The starting design was an antibody Fv modeled against the bacterial redox-sensing transcriptional repressor Rex. All structures and binding effects described here, however plausible, are predictions rather than measurements.

Target sequence: MLVKENKIGIGIITVPAESAQLMADLFVKNGITALWNFAPVRLNVPADVVVQNENLASSLAVLSQRIKQQKEK

Starting design, numbered sequentially along each chain: VH: EVQLVESGGGLVKPGGSLRLSCAASGFTFSDAWMNWVRQAPGKGLEWVGRIRSKAGGAPTDYAAPVKGRFTISRDDSKNTLYLQMNSLKSEDTAVYYCTTGRVDESTGQTEEYWGQGTLVTVSS VL: QSVLTQPPSVSGAPGQRVTISCTGSSSNIGGGNNVYWYQQLPGTAPKLIIYGNDERPSGVPDRFSASKSGPSASLAITGLQAEDEADYYCQSIDISVNFGRVFGTGTKVTVL

Predicted starting complex, target first:
């Protein structure tokens, strides 16, 4: 299961899109104040919770463009 | 139906103590994070502190002006949130609200519920 | 220190659009933390009207909208109605004060 305790109290969400909100809810239920979201969906959280969203597809697109630019030079 | 009802407010002299209660119903209290927010007459909202879920070990966090003087606790067997206020100052005069947020399982929407507030007056 | 700055008041005629700014710092909104908006009608408790920067809870009219950019957020009310006359507060989380809630200074909306 993708729920993992860590010493700094960050809940890391790497589950598929259809499960991400359920995992966020589980983290909050267990007292986690900060979520690091790698799933390609928007999470809804109570006003006490911080969410950092990552977009791996966007990051990959940027890297691909850099590689393409390198080859053309 | 979610309900939050604060009680225990009143008039108290500086240096005194008071305990507020927030009776909760209509949701799974043990899963909930509970906050206290206060509002001085004619002023804005000010966060006082929170207590996180029982499942998370019920950790507490406090705003700087109240740290060391106020204590938040919960009694999950009674679905009740408490605010113990010690060493009260005139600056603590306010309406005190309890509030809780959740994400509705069926809609995925964030909801937040507030009580009606209870007035604490700290005056000689 | 940890406060979000809002204008003290804004006003508009019925049917018009008003906006309310909310400016924070790198430890809260500027750091990417979500913004929540509350409406407080006279004599009542605050009510959540915007969550997650720009989402409306059920029952909140679509004439309320919000956005966030950098350290700032904005609430817009279009089609202004007499019942919108209230105080409005933004809120975020401030990491510099141990993830505490920080509220805006509040804005009174007056319907002319």
């Amino acid at each position: 299961m993708l729920v993992k305790e860590n010493k700094i109290g960050i809940g890391i969400i790497t589950v598929p899109a259809e499960s991400a909100q359920l995992m966020a809810d589980l983290f909050v239920k267990n007292g986690i104040t900060a979520l690091w979201n790698f799933a390609p969906v928007r999470l809804n959280v109570p006003a006490d919770v911080v969410v950092q969203n990552e977009n791996l597809a966007s990051s990959l697109a940027v890297l691909s463009q850099r590689i393409k630019q390198q080859k053309e030079k | 139906e979610v309900q939050l009802v604060e009680s225990g407010g009143g008039l108290v002299k500086p240096g005194g103590s008071l305990r507020l209660s927030c009776a909760a119903s209509g949701f799974t209290f043990s899963d909930a994070w509970m906050n206290w927010v206060r509002q001085a007459p004619g002023k804005g909202l000010e966060w006082v502190g929170r207590i996180r879920s029982k499942a998370g070990g019920a950790p507490t966090d406090y705003a700087a002006p109240v740290k060391g003087r106020f204590t938040i606790s919960r009694d999950d067997s009674k679905n009740t949130l408490y605010l113990q206020m010690n060493s009260l100052k005139s600056e603590d005069t306010a309406v005190y609200y309890c509030t809780t947020g959740r994400v509705d399982e069926s809609t995925g929407q964030t909801e937040e519920y507030w009580g009606q507030g209870t007035l604490v007056t700290v005056s000689s | 220190q940890s406060v979000l700055t809002q204008p003290p008041s804004v006003s508009g005629a019925p049917g018009q659009r008003v906006t309310i700014s909310c400016t924070g710092s790198s430890s809260n909104i500027g750091g990417g933390n979500n913004v929540y908006w509350y409406q407080q009608l006279p004599g009542t408790a605050p009510k959540l009207i915007i969550y997650g920067n720009d989402e409306r809870p059920s029952g909140v009219p679509d004439r309320f909208s919000a956005s966030k950019s950098g350290p700032s957020a904005s609430l817009a009310i279009t089609g202004l109605q007499a019942e919108d006359e209230a105080d409005y507060y933004c809120q975020s989380i401030d990491i510099s004060v141990n993830f505490g809630r920080v509220f805006g200074t509040g804005t009174k909306v007056t319907v002319l």

Heavy Trp33 lay against target Val28, Gly31 to Thr33, Asp48 and Val49, while heavy Asn35, heavy Arg50 and light Arg101 engaged target Asp48. Heavy CDR-H3 and light Tyr36 met the target's Asn44 to Ala47 loop. Light CDR-L2 faced target Arg42, and CDR-L3 covered target Val50.

## Variant 1: light Glu55Gln

The modeled complex suggested that light Glu55Gln tightened binding. This CDR-L2 residue gave up its salt bridge to target Arg42 but still packed against it. With light Asp54 already pairing with that arginine, a neighboring acid may have been unnecessary. This variant became the parent.

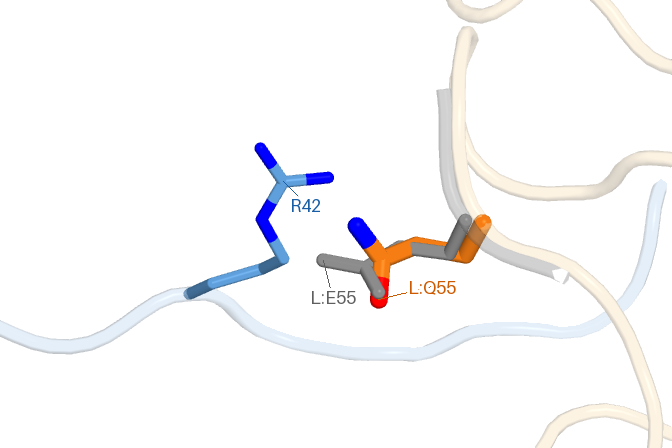
Light Glu55Gln beside target Arg42, with the old side chain gray, the new one orange and target residues blue. Here and below, any dashes link polar atoms that lie close in one sampled model; the text counts only contacts that most of the models share.

## Variant 2: heavy Thr110Arg, light Gly52Phe

Heavy Thr110Arg with light Gly52Phe yielded a far looser predicted binder. Originally, Thr110 hydrogen-bonded to the target's Val45 backbone, and the Gly52 backbone to target Arg42. The variant could not be placed reliably, so crowding by either larger side chain remained only a guess.

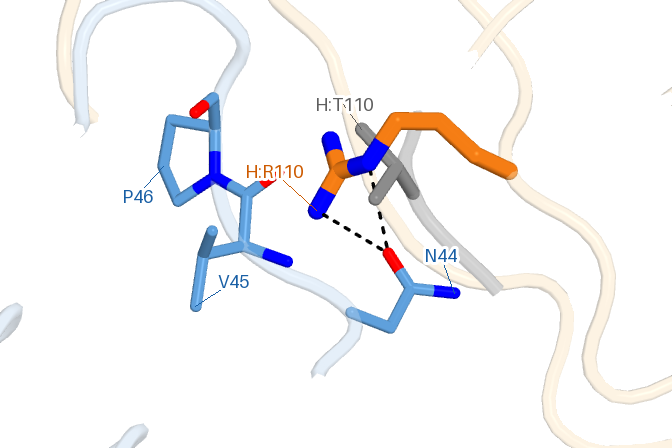
Heavy Thr110Arg with target Asn44, Val45 and Pro46.

## Variant 3: heavy Val103Ala

With heavy Val103Ala, the binder was expected to bind much less tightly. Valine in CDR-H3 had packed against target Asn44 and Val45, whereas alanine made no lasting contact. Light Tyr36 also lost its backbone hydrogen bonds to target Val45 and Pro46, suggesting that valine helped seat this loop.

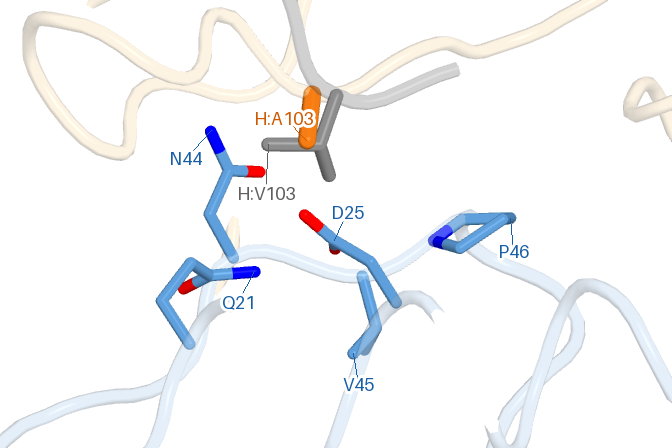
Heavy Val103Ala with target Gln21, Asp25 and Asn44 to Pro46.

## Variant 4: heavy Gly108Glu

Heavy Gly108Glu left the predicted hold far looser than the parent's. The backbone hydrogen bond to target Asn44 vanished, as did the contacts of heavy Val103 and Thr110. Heavy Arg102 reached target Gln21, Asp25 and Asn44 instead, suggesting an unfavorable shift of CDR-H3 in this parent.

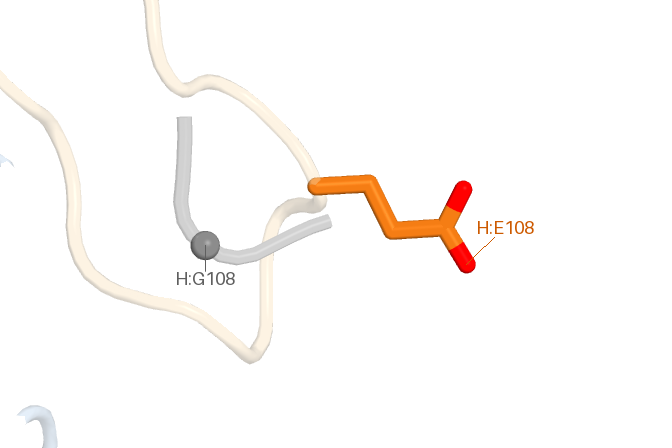
Heavy Gly108Glu, with the old binder superposed on the new pose and no target residue near enough to draw.

## Variant 5: light Phe99Arg

The model suggested that light Phe99Arg loosened binding. This CDR-L3 position traded packing on target Val50 for a hydrogen bond to target Thr33, probably a poor substitute for covering a nonpolar side chain.

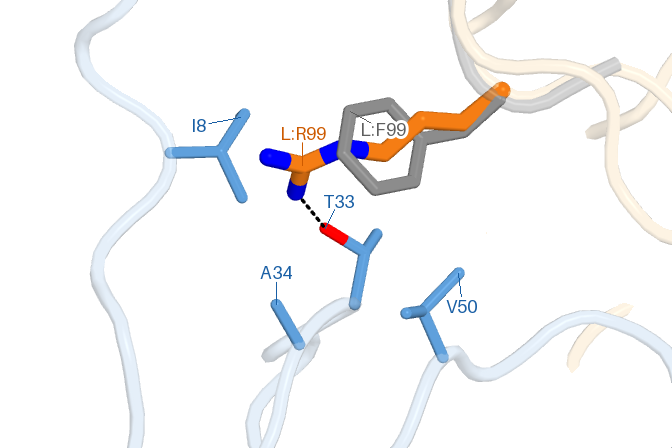
Light Phe99Arg with target Ile8, Thr33, Ala34 and Val50.

## Variant 6: light Arg101Ser

Light Arg101Ser yielded a binder predicted to be about equivalent to the parent. Despite its salt bridge in the starting design, this CDR-L3 arginine only grazed target Ala47 and Asp48 in the parent. Serine made no lasting contact, but apparently there was little to lose. Arginine stayed.

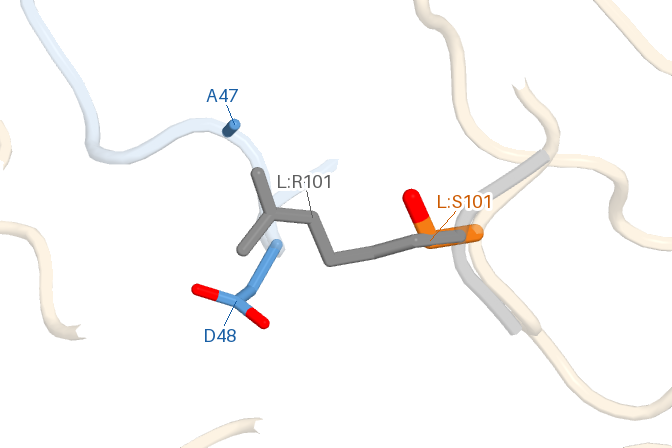
Light Arg101Ser beside target Ala47 and Asp48.

## Variant 7: heavy Val103Trp

With heavy Val103Trp, much weaker binding was expected. Tryptophan packed against target Gln21 and Asn44 but left Val45, and heavy Thr110 and light Tyr36 lost their hydrogen bonds to the target's backbone. Since alanine also fared badly, the site seemed to need a side chain of valine's size.

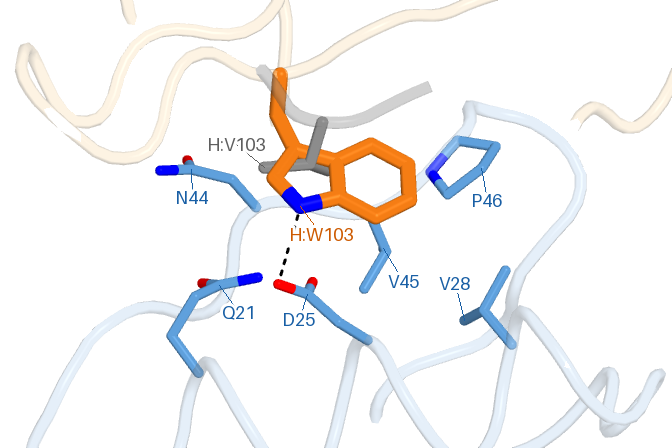
Heavy Val103Trp with target Gln21, Asp25, Val28 and Asn44 to Pro46.

## Variant 8: heavy Thr110Val

Heavy Thr110Val left the modeled hold tighter. Swapping the hydroxyl for a methyl replaced a hydrogen bond to the target's Val45 backbone with packing on Asn44 and Val45. That nonpolar fit apparently outweighed the contacts lost between heavy Val103 and target Asn44, and between light Gly52 and target Arg42. This became the parent.

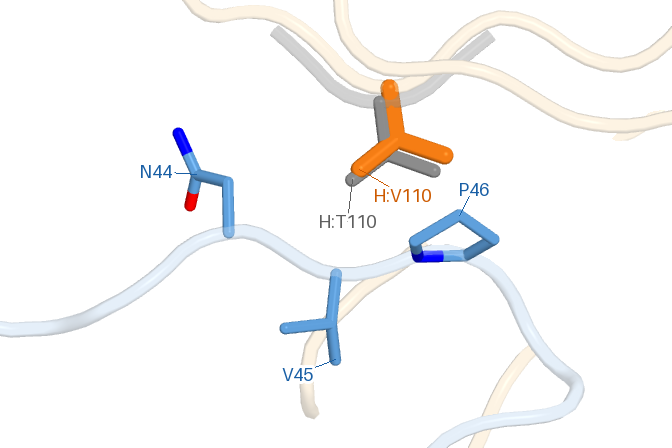
Heavy Thr110Val against target Asn44, Val45 and Pro46.

## Variant 9: heavy Gly108Glu, light Ile93Pro

The modeled complex suggested that heavy Gly108Glu with light Ile93Pro tightened binding. This time Glu108 kept the backbone hydrogen bond to target Asn44 and also packed against Gln21. Pro93, in CDR-L3, retained contact with target Asp48 and Val50 but not Ala47.

Heavy Arg50 gained a hydrogen bond to the target's Asp48 backbone, and heavy Glu105 a salt bridge to target Lys29. This variant alone could not apportion the credit, and both mutations entered the parent.

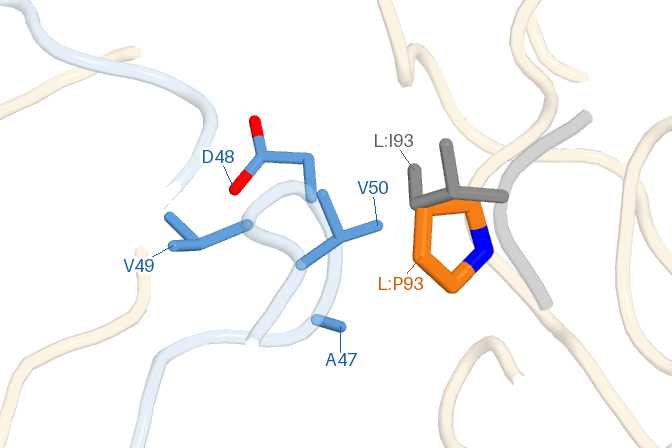
Light Ile93Pro against target Ala47 to Val50.

## Variant 10: heavy Val103Trp, light Phe99Leu

Heavy Val103Trp with light Phe99Leu yielded a much looser modeled binder. Leucine preserved the parent's packing on target Thr33 and Val50. Tryptophan again abandoned target Val45, touching Gln21, Asp25 and Asn44, and the new bonds from heavy Arg50 and Glu105 disappeared. Its earlier showing made tryptophan the likelier cause.

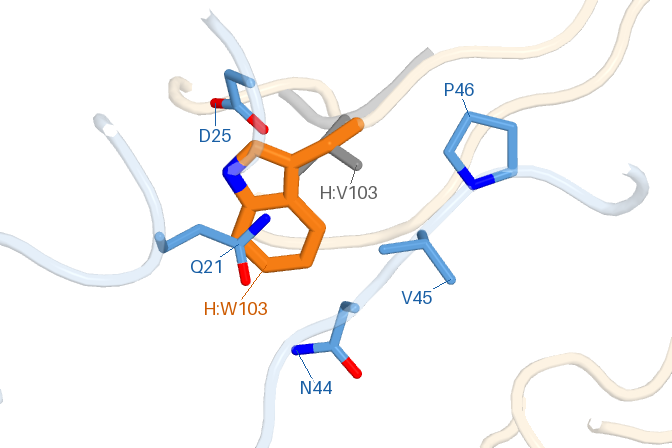
Heavy Val103Trp with target Gln21, Asp25 and Asn44 to Pro46.

## Variant 11: light Asn98Leu

With light Asn98Leu, the binder was expected to bind about as tightly. Either side chain merely brushed target Thr33, so polarity seemed to matter little at this edge of CDR-L3. Asparagine stayed.

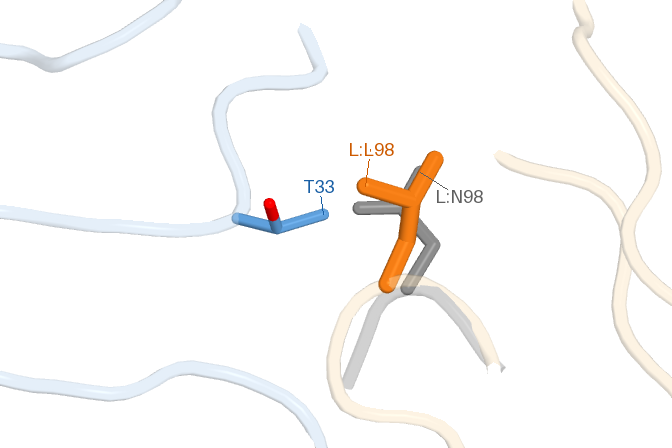
Light Asn98Leu near target Thr33.

## Variant 12: heavy Val110Ser, light Phe99Asn

Heavy Val110Ser with light Phe99Asn left the predicted hold far looser. Serine lost valine's packing and scarcely reached target Asn44. Asn99 still touched target Thr33 and Val50 and added hydrogen bonds to Thr33, while heavy Glu105 lost its salt bridge. Reduced nonpolar surface at either mutated position could have been responsible.

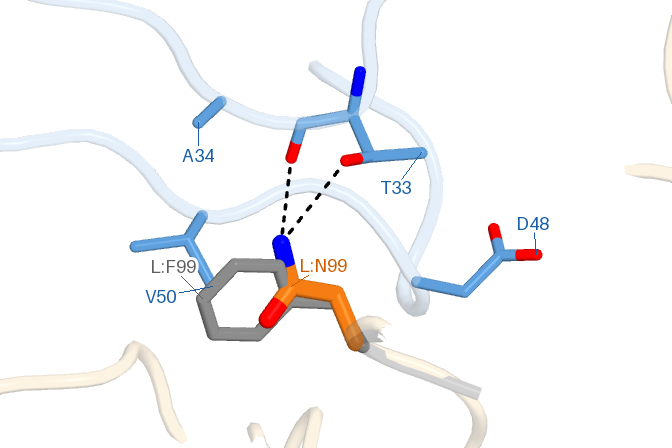
Light Phe99Asn with target Thr33, Ala34, Asp48 and Val50.

## Variant 13: heavy Glu108Gly

The model suggested that heavy Glu108Gly left binding essentially unchanged. Packing on target Gln21 disappeared, as did heavy Val110's contact with target Val45, but the backbone hydrogen bond to Asn44 survived. Glutamate thus seemed dispensable, pointing to light Pro93 as the source of variant 9's gain, perhaps through a stiffer CDR-L3. The parent kept Glu108.

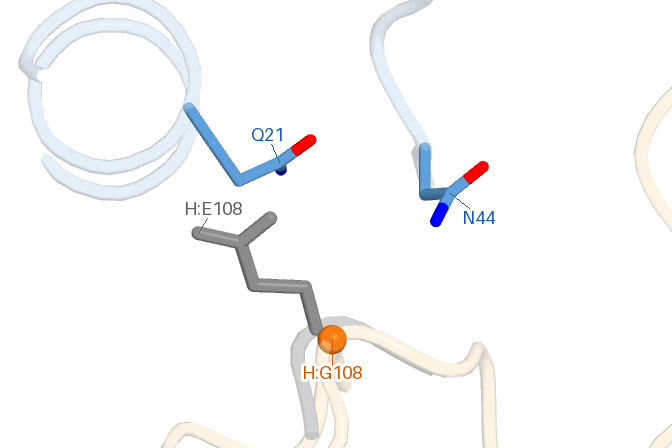
Heavy Glu108Gly beside target Gln21 and Asn44.

## Variant 14: heavy Val110Pro

Heavy Val110Pro yielded a far looser predicted binder. Proline lost the packing on target Asn44 and Val45, heavy Glu108 came away, and heavy Arg102 moved in as in variant 4. Proline's constrained backbone probably distorted CDR-H3.

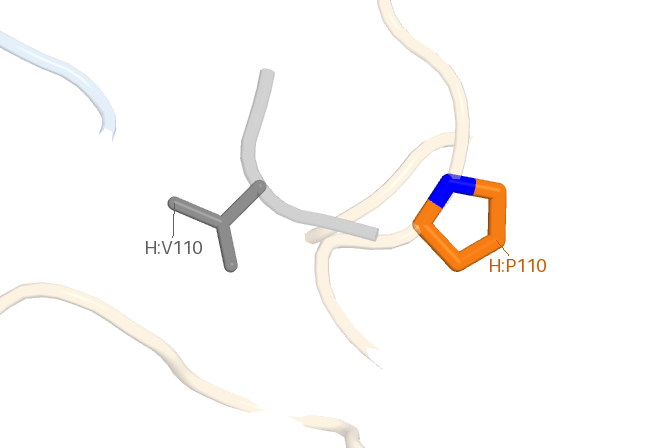
Heavy Val110Pro, with the old binder superposed on the new pose and no target residue near enough to draw.

## Variant 15: light Tyr51Asn

With light Tyr51Asn, the binder was expected to bind less tightly. This framework tyrosine had packed against target Asn44. Asparagine instead made a backbone hydrogen bond to target Arg42, and heavy Glu105 lost its salt bridge. The ring's broad surface was apparently worth more.

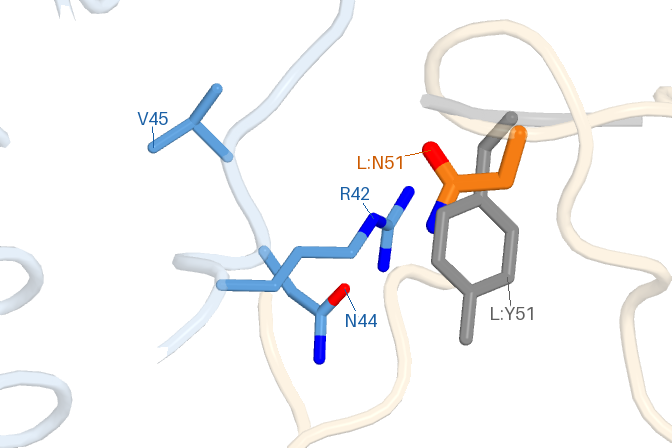
Light Tyr51Asn with target Arg42, Asn44 and Val45.

## Variant 16: heavy Arg50Leu

Heavy Arg50Leu left the computed hold far looser. This CDR-H2 arginine had formed a salt bridge with target Asp48 and a hydrogen bond to its backbone, and leucine's side chain could supply neither. That loss was a plausible cause, though no reliable pose emerged to confirm it.

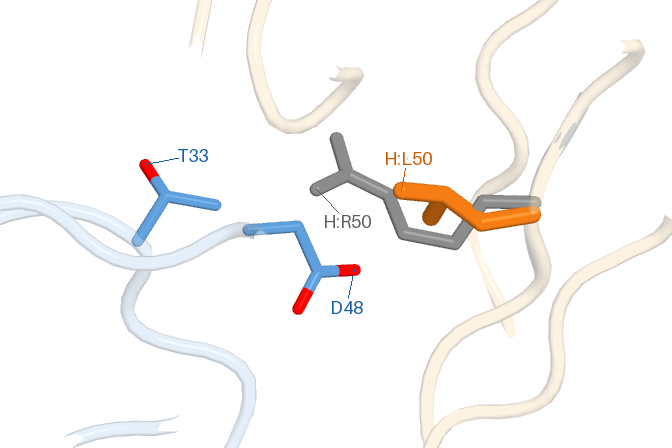
Heavy Arg50Leu, superposed on the parent's pose, with target Thr33 and Asp48.

## The final design

Variant 9 was best overall, carrying heavy Gly108Glu and Thr110Val with light Glu55Gln and Ile93Pro. It was predicted to bind far more tightly than the starting design, through a confidently modeled interface.

Final design: VH: EVQLVESGGGLVKPGGSLRLSCAASGFTFSDAWMNWVRQAPGKGLEWVGRIRSKAGGAPTDYAAPVKGRFTISRDDSKNTLYLQMNSLKSEDTAVYYCTTGRVDESTEQVEEYWGQGTLVTVSS VL: QSVLTQPPSVSGAPGQRVTISCTGSSSNIGGGNNVYWYQQLPGTAPKLIIYGNDQRPSGVPDRFSASKSGPSASLAITGLQAEDEADYYCQSPDISVNFGRVFGTGTKVTVL

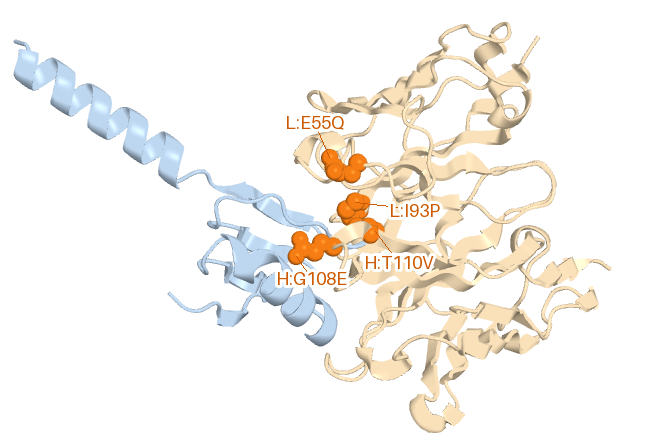
The final complex, with the target pale blue, the binder pale orange and the mutated side chains as orange spheres.

## What the target wanted

The predictions favored a positive partner for target Asp48 at heavy 50, compact valines at heavy 103 and 110 against the Asn44 and Val45 region, and a backbone hydrogen bond from heavy 108 to target Asn44. On the light chain they favored aromatic rings at 51 and 99, proline at 93, and neutral glutamine at 55 beside Asp54. Heavy Trp33 and light Tyr36 made extensive contacts but were never varied, while light 98 and 101 tolerated the changes tried.

The models disfavored shrinking or enlarging heavy Val103, putting proline at heavy 110, removing heavy Arg50, and exchanging the aromatic packing of light 51 or 99 for polar contacts.